Biochemist: What is the target, and where does the antibody sit on it?

Structural biologist: It is a DUF2442 domain-containing protein from Gammaproteobacteria, possibly just one domain. The site spans helices, strands and loops. Every structure and outcome here is computed, with nothing measured in an assay.

Biochemist: The target sequence is: MKLKCFEHLEGYRFMLTFENGEIKQADLQELIGAYVAPDALSTARINPEWECLEFNDGMVDIEPKTLYRYATAAESRQAA

The starting Fv is: VH: EVQLVESGGGLVQPGGSLRLSCAASGFTFSDYGMVWVRQAPGKGLEWVAFILQSSFLIYYADTMKGRFTISRDNSKNTLYLQMNSLRAEDTAVYYCTRDIVPSPHFDVWGQGTLVTVSS VL: DIQMTQSPSSLSASVGDRVTITCSASSSVRYVYWYQQKPGKSPKPWIYRTSSLQSGVPSRFSGSGSGTDFTLTISSLQPEDFATYYCQHGYLDTVTFGQGTKVEIK

Predicted structure:
Amino acid sequence: MKLKCFEHLEGYRFMLTFENGEIKQADLQELIGAYVAPDALSTARINPEWECLEFNDGMVDIEPKTLYRYATAAESRQAA
Amino acid sequence: EVQLVESGGGLVQPGGSLRLSCAASGFTFSDYGMVWVRQAPGKGLEWVAFILQSSFLIYYADTMKGRFTISRDNSKNTLYLQMNSLRAEDTAVYYCTRDIVPSPHFDVWGQGTLVTVSS
Amino acid sequence: DIQMTQSPSSLSASVGDRVTITCSASSSVRYVYWYQQKPGKSPKPWIYRTSSLQSGVPSRFSGSGSGTDFTLTISSLQPEDFATYYCQHGYLDTVTFGQGTKVEIK
């Protein structure tokens, strides 16, 4: 499940649009917070080859399936 | 230094239960995902279970699903594996390891604790 | 799910030899991870993100590959390199190790 586009919201929160058309909002702090400081969040981009979300010129990247599974779980947590 | 120490292994009969513990030190335990990996004697490595920092996400290998429960207590810097309905094929050394989330990068390993399931 | 197949399962080589271990994924992956394990010891992280050496790993080790085919290479085998090497890939909810490659002294 590849990432199509994203929007950085506040803090570590992102709006994520996946290739299947699903849109999910997730706080990424548990995935990247130990390695991406708040001032480095502006380095977020989609890698053109792997279509993954990455930071710091690819030094921190999130595999698309990992991102999708995490964001799906985060959505269910908020709904509960 | 950064350290993981497993305990609670031993000899148990089929159908029995054991609880493994993994004590963490030298790092901020609550900042990391944790994993159990096992290795049967003379065999390769097998992933058992994963738990996220907050325990929000928990995943198991299909073969352990329903029998094993991973948990953590961040206030005690301890990871647990509750193993129930043990079978001979569960005989292995059980390692706890630190997961560099979001990557499946296991960068710190304990020395392991042996679980033997035998009549 | 992605399966990781290592080749060879074992090899014998002399000190000073160049040794190459391969890891094949059942479908394309971005990165693989390698671990070294000596008998009676826990695995050690060895190579991460395909080609980056873990701290303390000698420079005679290298990792490379892309797509489905990945390699660990030892440019000049040393006595302390005799071990089993595992490749690995996965996601949060599933992790797969190769079956291991045992490197022995000839």

We number sequentially along each chain, with H: for heavy, L: for light and no prefix for the target. Would H:leucine 52 to arginine hurt binding?

Structural biologist: Yes, it's predicted to hurt badly. H:Leu52, in CDR-H2, packs against Glu30. Arginine instead hydrogen-bonds to the Leu31 backbone, while CDR-H3 loses its packing on Leu31 and Ile62. The long, charged side chain probably disturbs that hydrophobic patch.

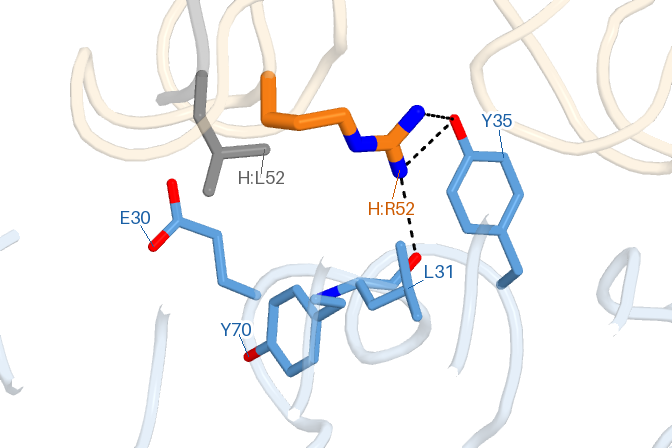
H:leucine 52 to arginine near Glu30, Leu31, Tyr35 and Tyr70, with the old side chain gray, the new orange and target residues blue. Only one of the repeated predictions is pictured each time, with dashes for its possible hydrogen bonds; the text follows the consensus of the predictions, so the two can differ.

Biochemist: If the starting design acquires L:tyrosine 31 to leucine, which way does binding move?

Structural biologist: Probably nowhere; the prediction stays flat. Either side chain only grazes Asp61 from CDR-L1, so little seems at stake. We keep tyrosine.

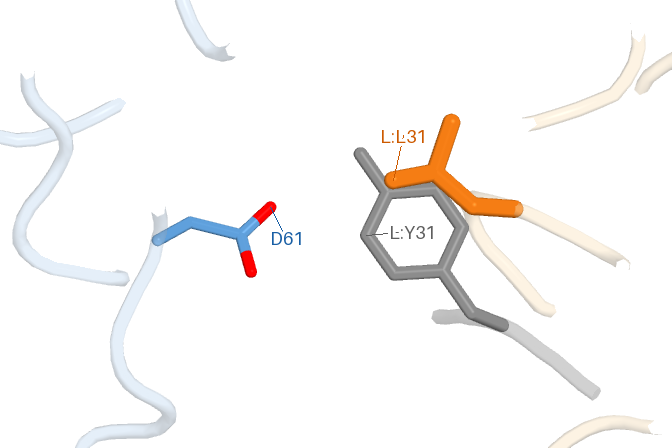
L:tyrosine 31 to leucine, beside Asp61.

Biochemist: Could H:valine 101 to leucine cost some grip?

Structural biologist: No, the predicted grip tightens, making this the best design so far. This CDR-H3 residue still packs on Leu31 and adds a backbone hydrogen bond to Tyr35, while H:Pro102 gains Ile32 and H:Tyr32 gains Tyr35. The longer hydrophobic side chain seems to seat the loop better.

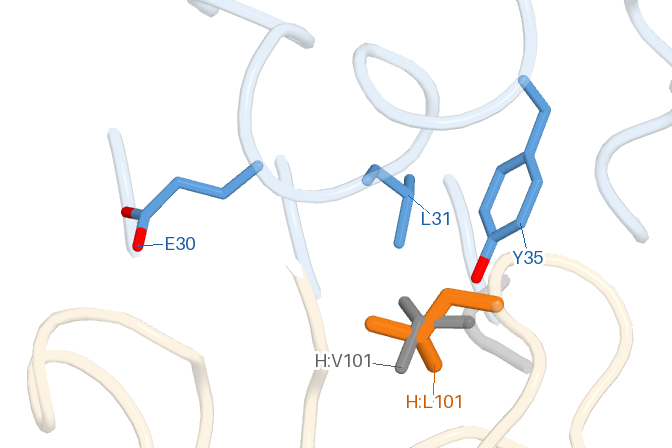
H:valine 101 to leucine, with Glu30, Leu31 and Tyr35.

Biochemist: With H:serine 54 to asparagine added, would binding get stronger?

Structural biologist: No, it's expected to weaken. H:Ser54, in CDR-H2, hydrogen-bonds to Glu30 through both backbone and side chain. Asparagine keeps only the backbone bond, and H:Phe56 loses Ala73 and Ala74. A small hydroxyl apparently fits where an amide does not.

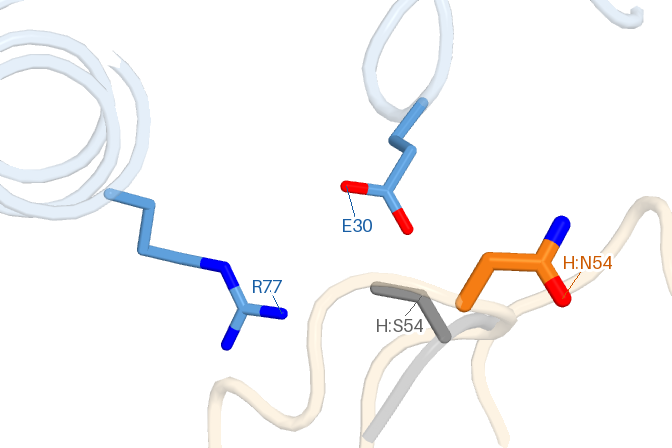
H:serine 54 to asparagine, near Glu30 and Arg77.

Biochemist: Would H:proline 102 to lysine hurt?

Structural biologist: Yes, the prediction worsens. From CDR-H3, proline nestles against Leu31, Ile32, Val60 and Ile62. Lysine leaves them all and lies against Tyr35, plausibly because a flexible, charged chain suits that greasy cluster poorly.

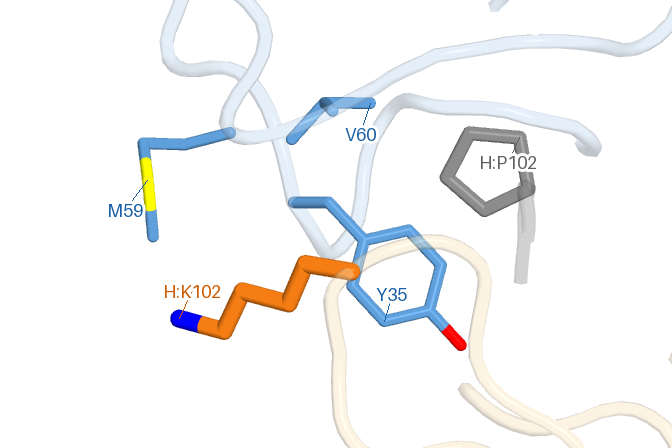
H:proline 102 to lysine near Tyr35, Met59 and Val60, with the old binder laid onto the new pose.

Biochemist: Suppose the best design so far acquires H:leucine 101 to alanine. Which direction then?

Structural biologist: Downward, most likely. Alanine gives up the Leu31 packing and the backbone bond, and only brushes Tyr35. H:Pro102 also loses Ile32. Leucine outperforms both alanine and valine, which suggests that hydrophobic reach matters here.

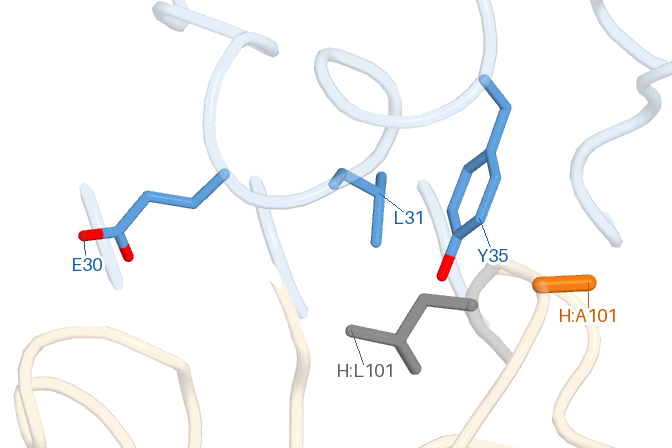
H:leucine 101 to alanine, with Glu30, Leu31 and Tyr35.

Biochemist: Could H:proline 102 to histidine loosen the grip?

Structural biologist: Yes, in the model it loosens. Histidine retains Val60, picks up Tyr35 and hydrogen-bonds to the Leu31 backbone, but no longer packs on Leu31, Ile32 or Ile62. The new bond apparently cannot repay the loss of proline's snug fit.

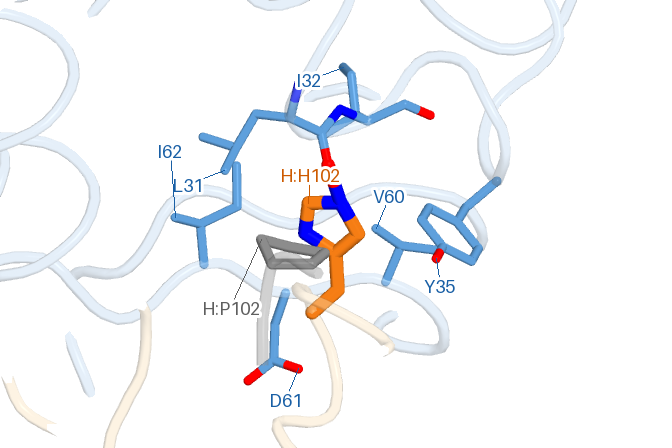
H:proline 102 to histidine, among Leu31, Ile32, Tyr35, Val60, Asp61 and Ile62.

Biochemist: Now that H:Leu101 is present, would H:leucine 52 to arginine strengthen binding?

Structural biologist: No, predicted binding again falls sharply. Leucine rests against Glu30, but this mutant's placement is too uncertain to read contacts from. An acidic neighbor is evidently not enough to make arginine welcome.

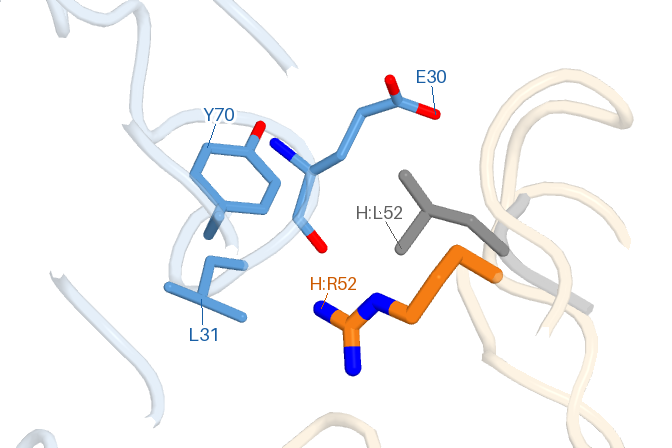
H:leucine 52 to arginine near Glu30, Leu31 and Tyr70, with the mutant laid onto the earlier design's pose.

Biochemist: Would H:serine 54 to lysine hurt how the binder sticks?

Structural biologist: Yes, it's predicted to hurt. Both hydrogen bonds to Glu30 disappear, and lysine merely leans on the glutamate without forming a salt bridge. As with asparagine, losing the well-placed hydroxyl is the likely cost.

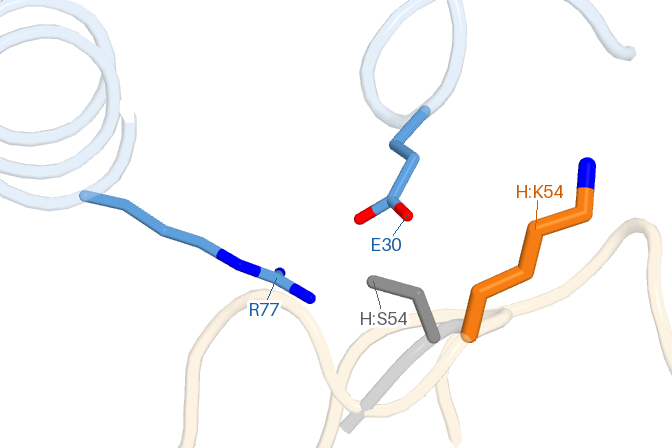
H:serine 54 to lysine, near Glu30 and Arg77.

Biochemist: Where would H:glutamine 53 to arginine take binding?

Structural biologist: Down, the model says. H:Gln53, in CDR-H2, packs on Glu30 and hydrogen-bonds to its backbone. Arginine keeps only the packing. Hydrogen-bond geometry seems to count for more here than opposite charge.

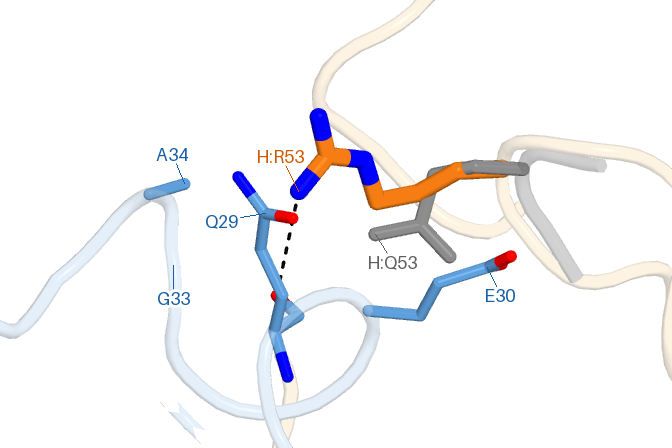
H:glutamine 53 to arginine, with Gln29, Glu30, Gly33 and Ala34.

Biochemist: Could H:aspartate 99 to asparagine cost any grip?

Structural biologist: No, the computed grip stays about as before. Both residues make only glancing contact with Tyr35 from CDR-H3, so the charge seems unimportant. A few contacts elsewhere drop away without evident cost. Aspartate stays.

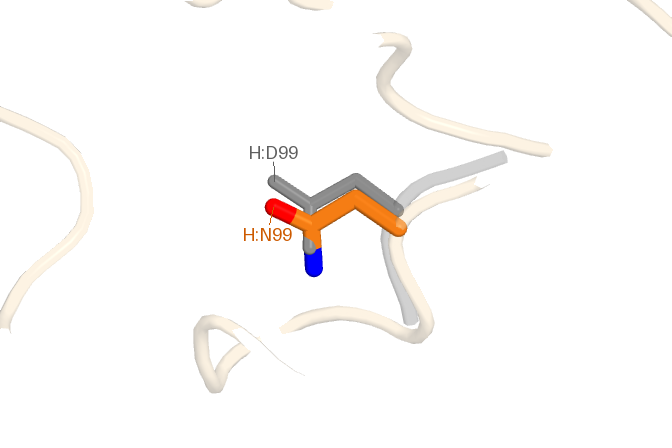
H:aspartate 99 to asparagine, with no target residue close enough to draw.

Biochemist: If the binder carried L:arginine 30 to proline, would it bind more strongly?

Structural biologist: No, it should weaken instead. L:Arg30, in CDR-L1, packs on Trp50 and forms a salt bridge with Asp61. Proline touches Trp50 and Glu63 but has no charge to offer this acidic patch, which probably explains the drop.

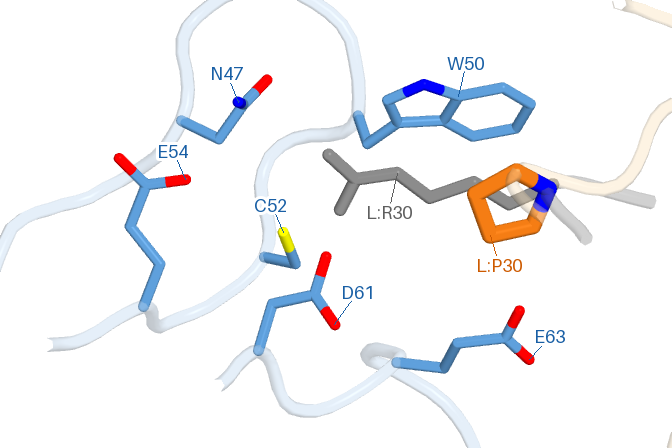
L:arginine 30 to proline, with Asn47, Trp50, Cys52, Glu54, Asp61 and Glu63.

Biochemist: Would H:phenylalanine 56 to tryptophan hurt?

Structural biologist: No, it should actually help, and this becomes the best design so far. Phenylalanine, in CDR-H2, lies against Ala73, Ala74 and Arg77. Tryptophan keeps those, reaches Tyr70 and hydrogen-bonds to Glu30. Its larger ring probably covers the helix better, while its NH supplies a donor that phenylalanine lacks.

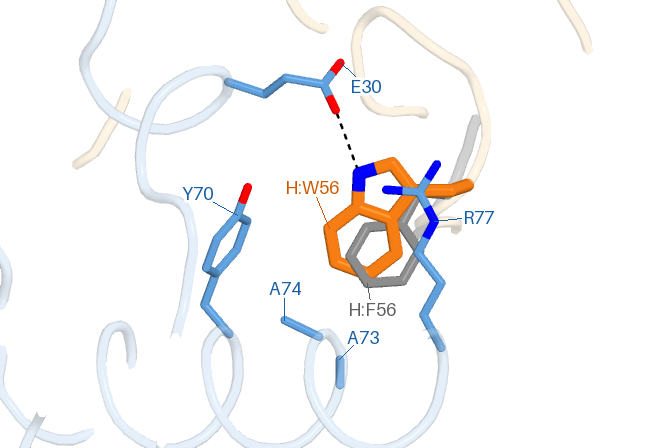
H:phenylalanine 56 to tryptophan, with Glu30, Tyr70, Ala73, Ala74 and Arg77.

Biochemist: If that design acquires H:aspartate 31 to serine, which way does binding go?

Structural biologist: Upward, most likely, so we carry it forward. Both residues sit in CDR-H1 at the fringe of Ala34, and the contacts don't explain the gain. Removing a negative charge facing an acidic target might help, but that is a guess.

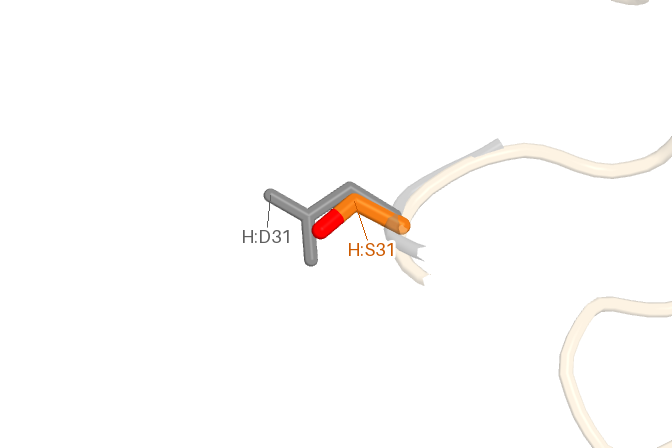
H:aspartate 31 to serine, with no target residue close enough to draw.

Biochemist: Could H:proline 102 to valine cost some grip?

Structural biologist: Yes, the predicted grip loosens. Valine holds Ile32 and gains Tyr35 but loses Leu31, Val60 and Ile62. Since even a small hydrophobic replacement falls short, proline's ring shape and backbone restraint are probably what all three substitutes lack.

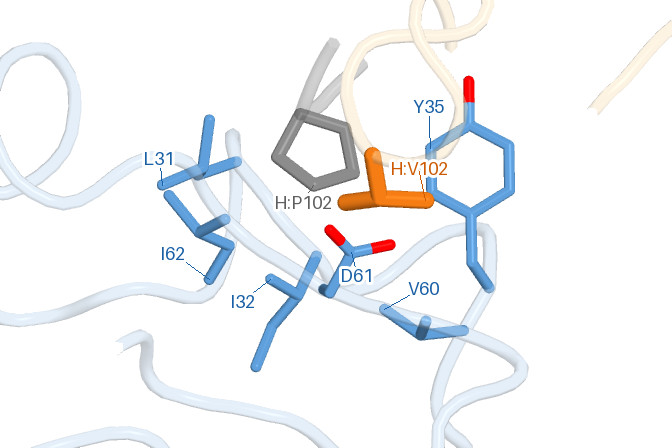
H:proline 102 to valine, among Leu31, Ile32, Tyr35, Val60, Asp61 and Ile62.

Biochemist: Which design is best overall?

Structural biologist: The one combining H:valine 101 to leucine, H:phenylalanine 56 to tryptophan and H:aspartate 31 to serine. It is predicted to bind far better than the start, with a confidently modelled interface.

Its sequence is: VH: EVQLVESGGGLVQPGGSLRLSCAASGFTFSSYGMVWVRQAPGKGLEWVAFILQSSWLIYYADTMKGRFTISRDNSKNTLYLQMNSLRAEDTAVYYCTRDILPSPHFDVWGQGTLVTVSS VL: DIQMTQSPSSLSASVGDRVTITCSASSSVRYVYWYQQKPGKSPKPWIYRTSSLQSGVPSRFSGSGSGTDFTLTISSLQPEDFATYYCQHGYLDTVTFGQGTKVEIK

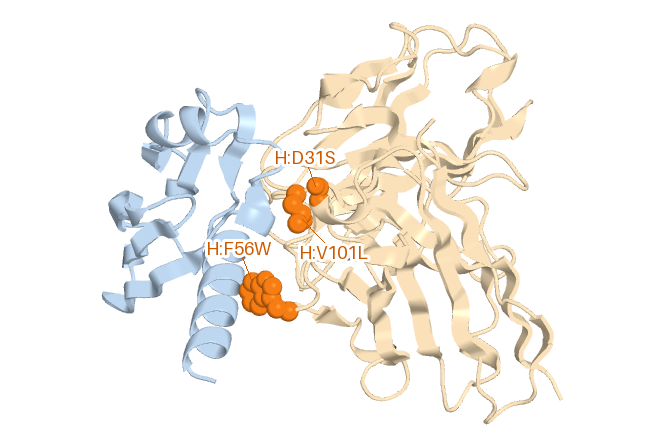
The final complex, with the target pale blue, the binder pale orange and side chains that differ from the start as orange spheres.

Biochemist: So what does this target want from a binder?

Structural biologist: The predictions favor close hydrophobic packing from CDR-H3, with H:Leu101 on Leu31 and H:Pro102 against Leu31, Ile32, Val60 and Ile62. Around Glu30 they favor uncharged partners: H:Leu52 for packing, H:Gln53 and H:Ser54 for hydrogen bonds, and H:Trp56 to bond with it while covering the neighboring helix. At the rim, H:Ser31 does better than aspartate.

Positive charge is favored at Asp61, where L:Arg30 forms a salt bridge. L:Arg49 pairs there too, and L:Asp93 pairs with Arg69, though no swap tests either. The predictions argue against shrinking H:Leu101, replacing H:Pro102, removing the charge of L:Arg30, enlarging H:Ser54, or crowding Glu30 with long basic side chains, above all in place of H:Leu52.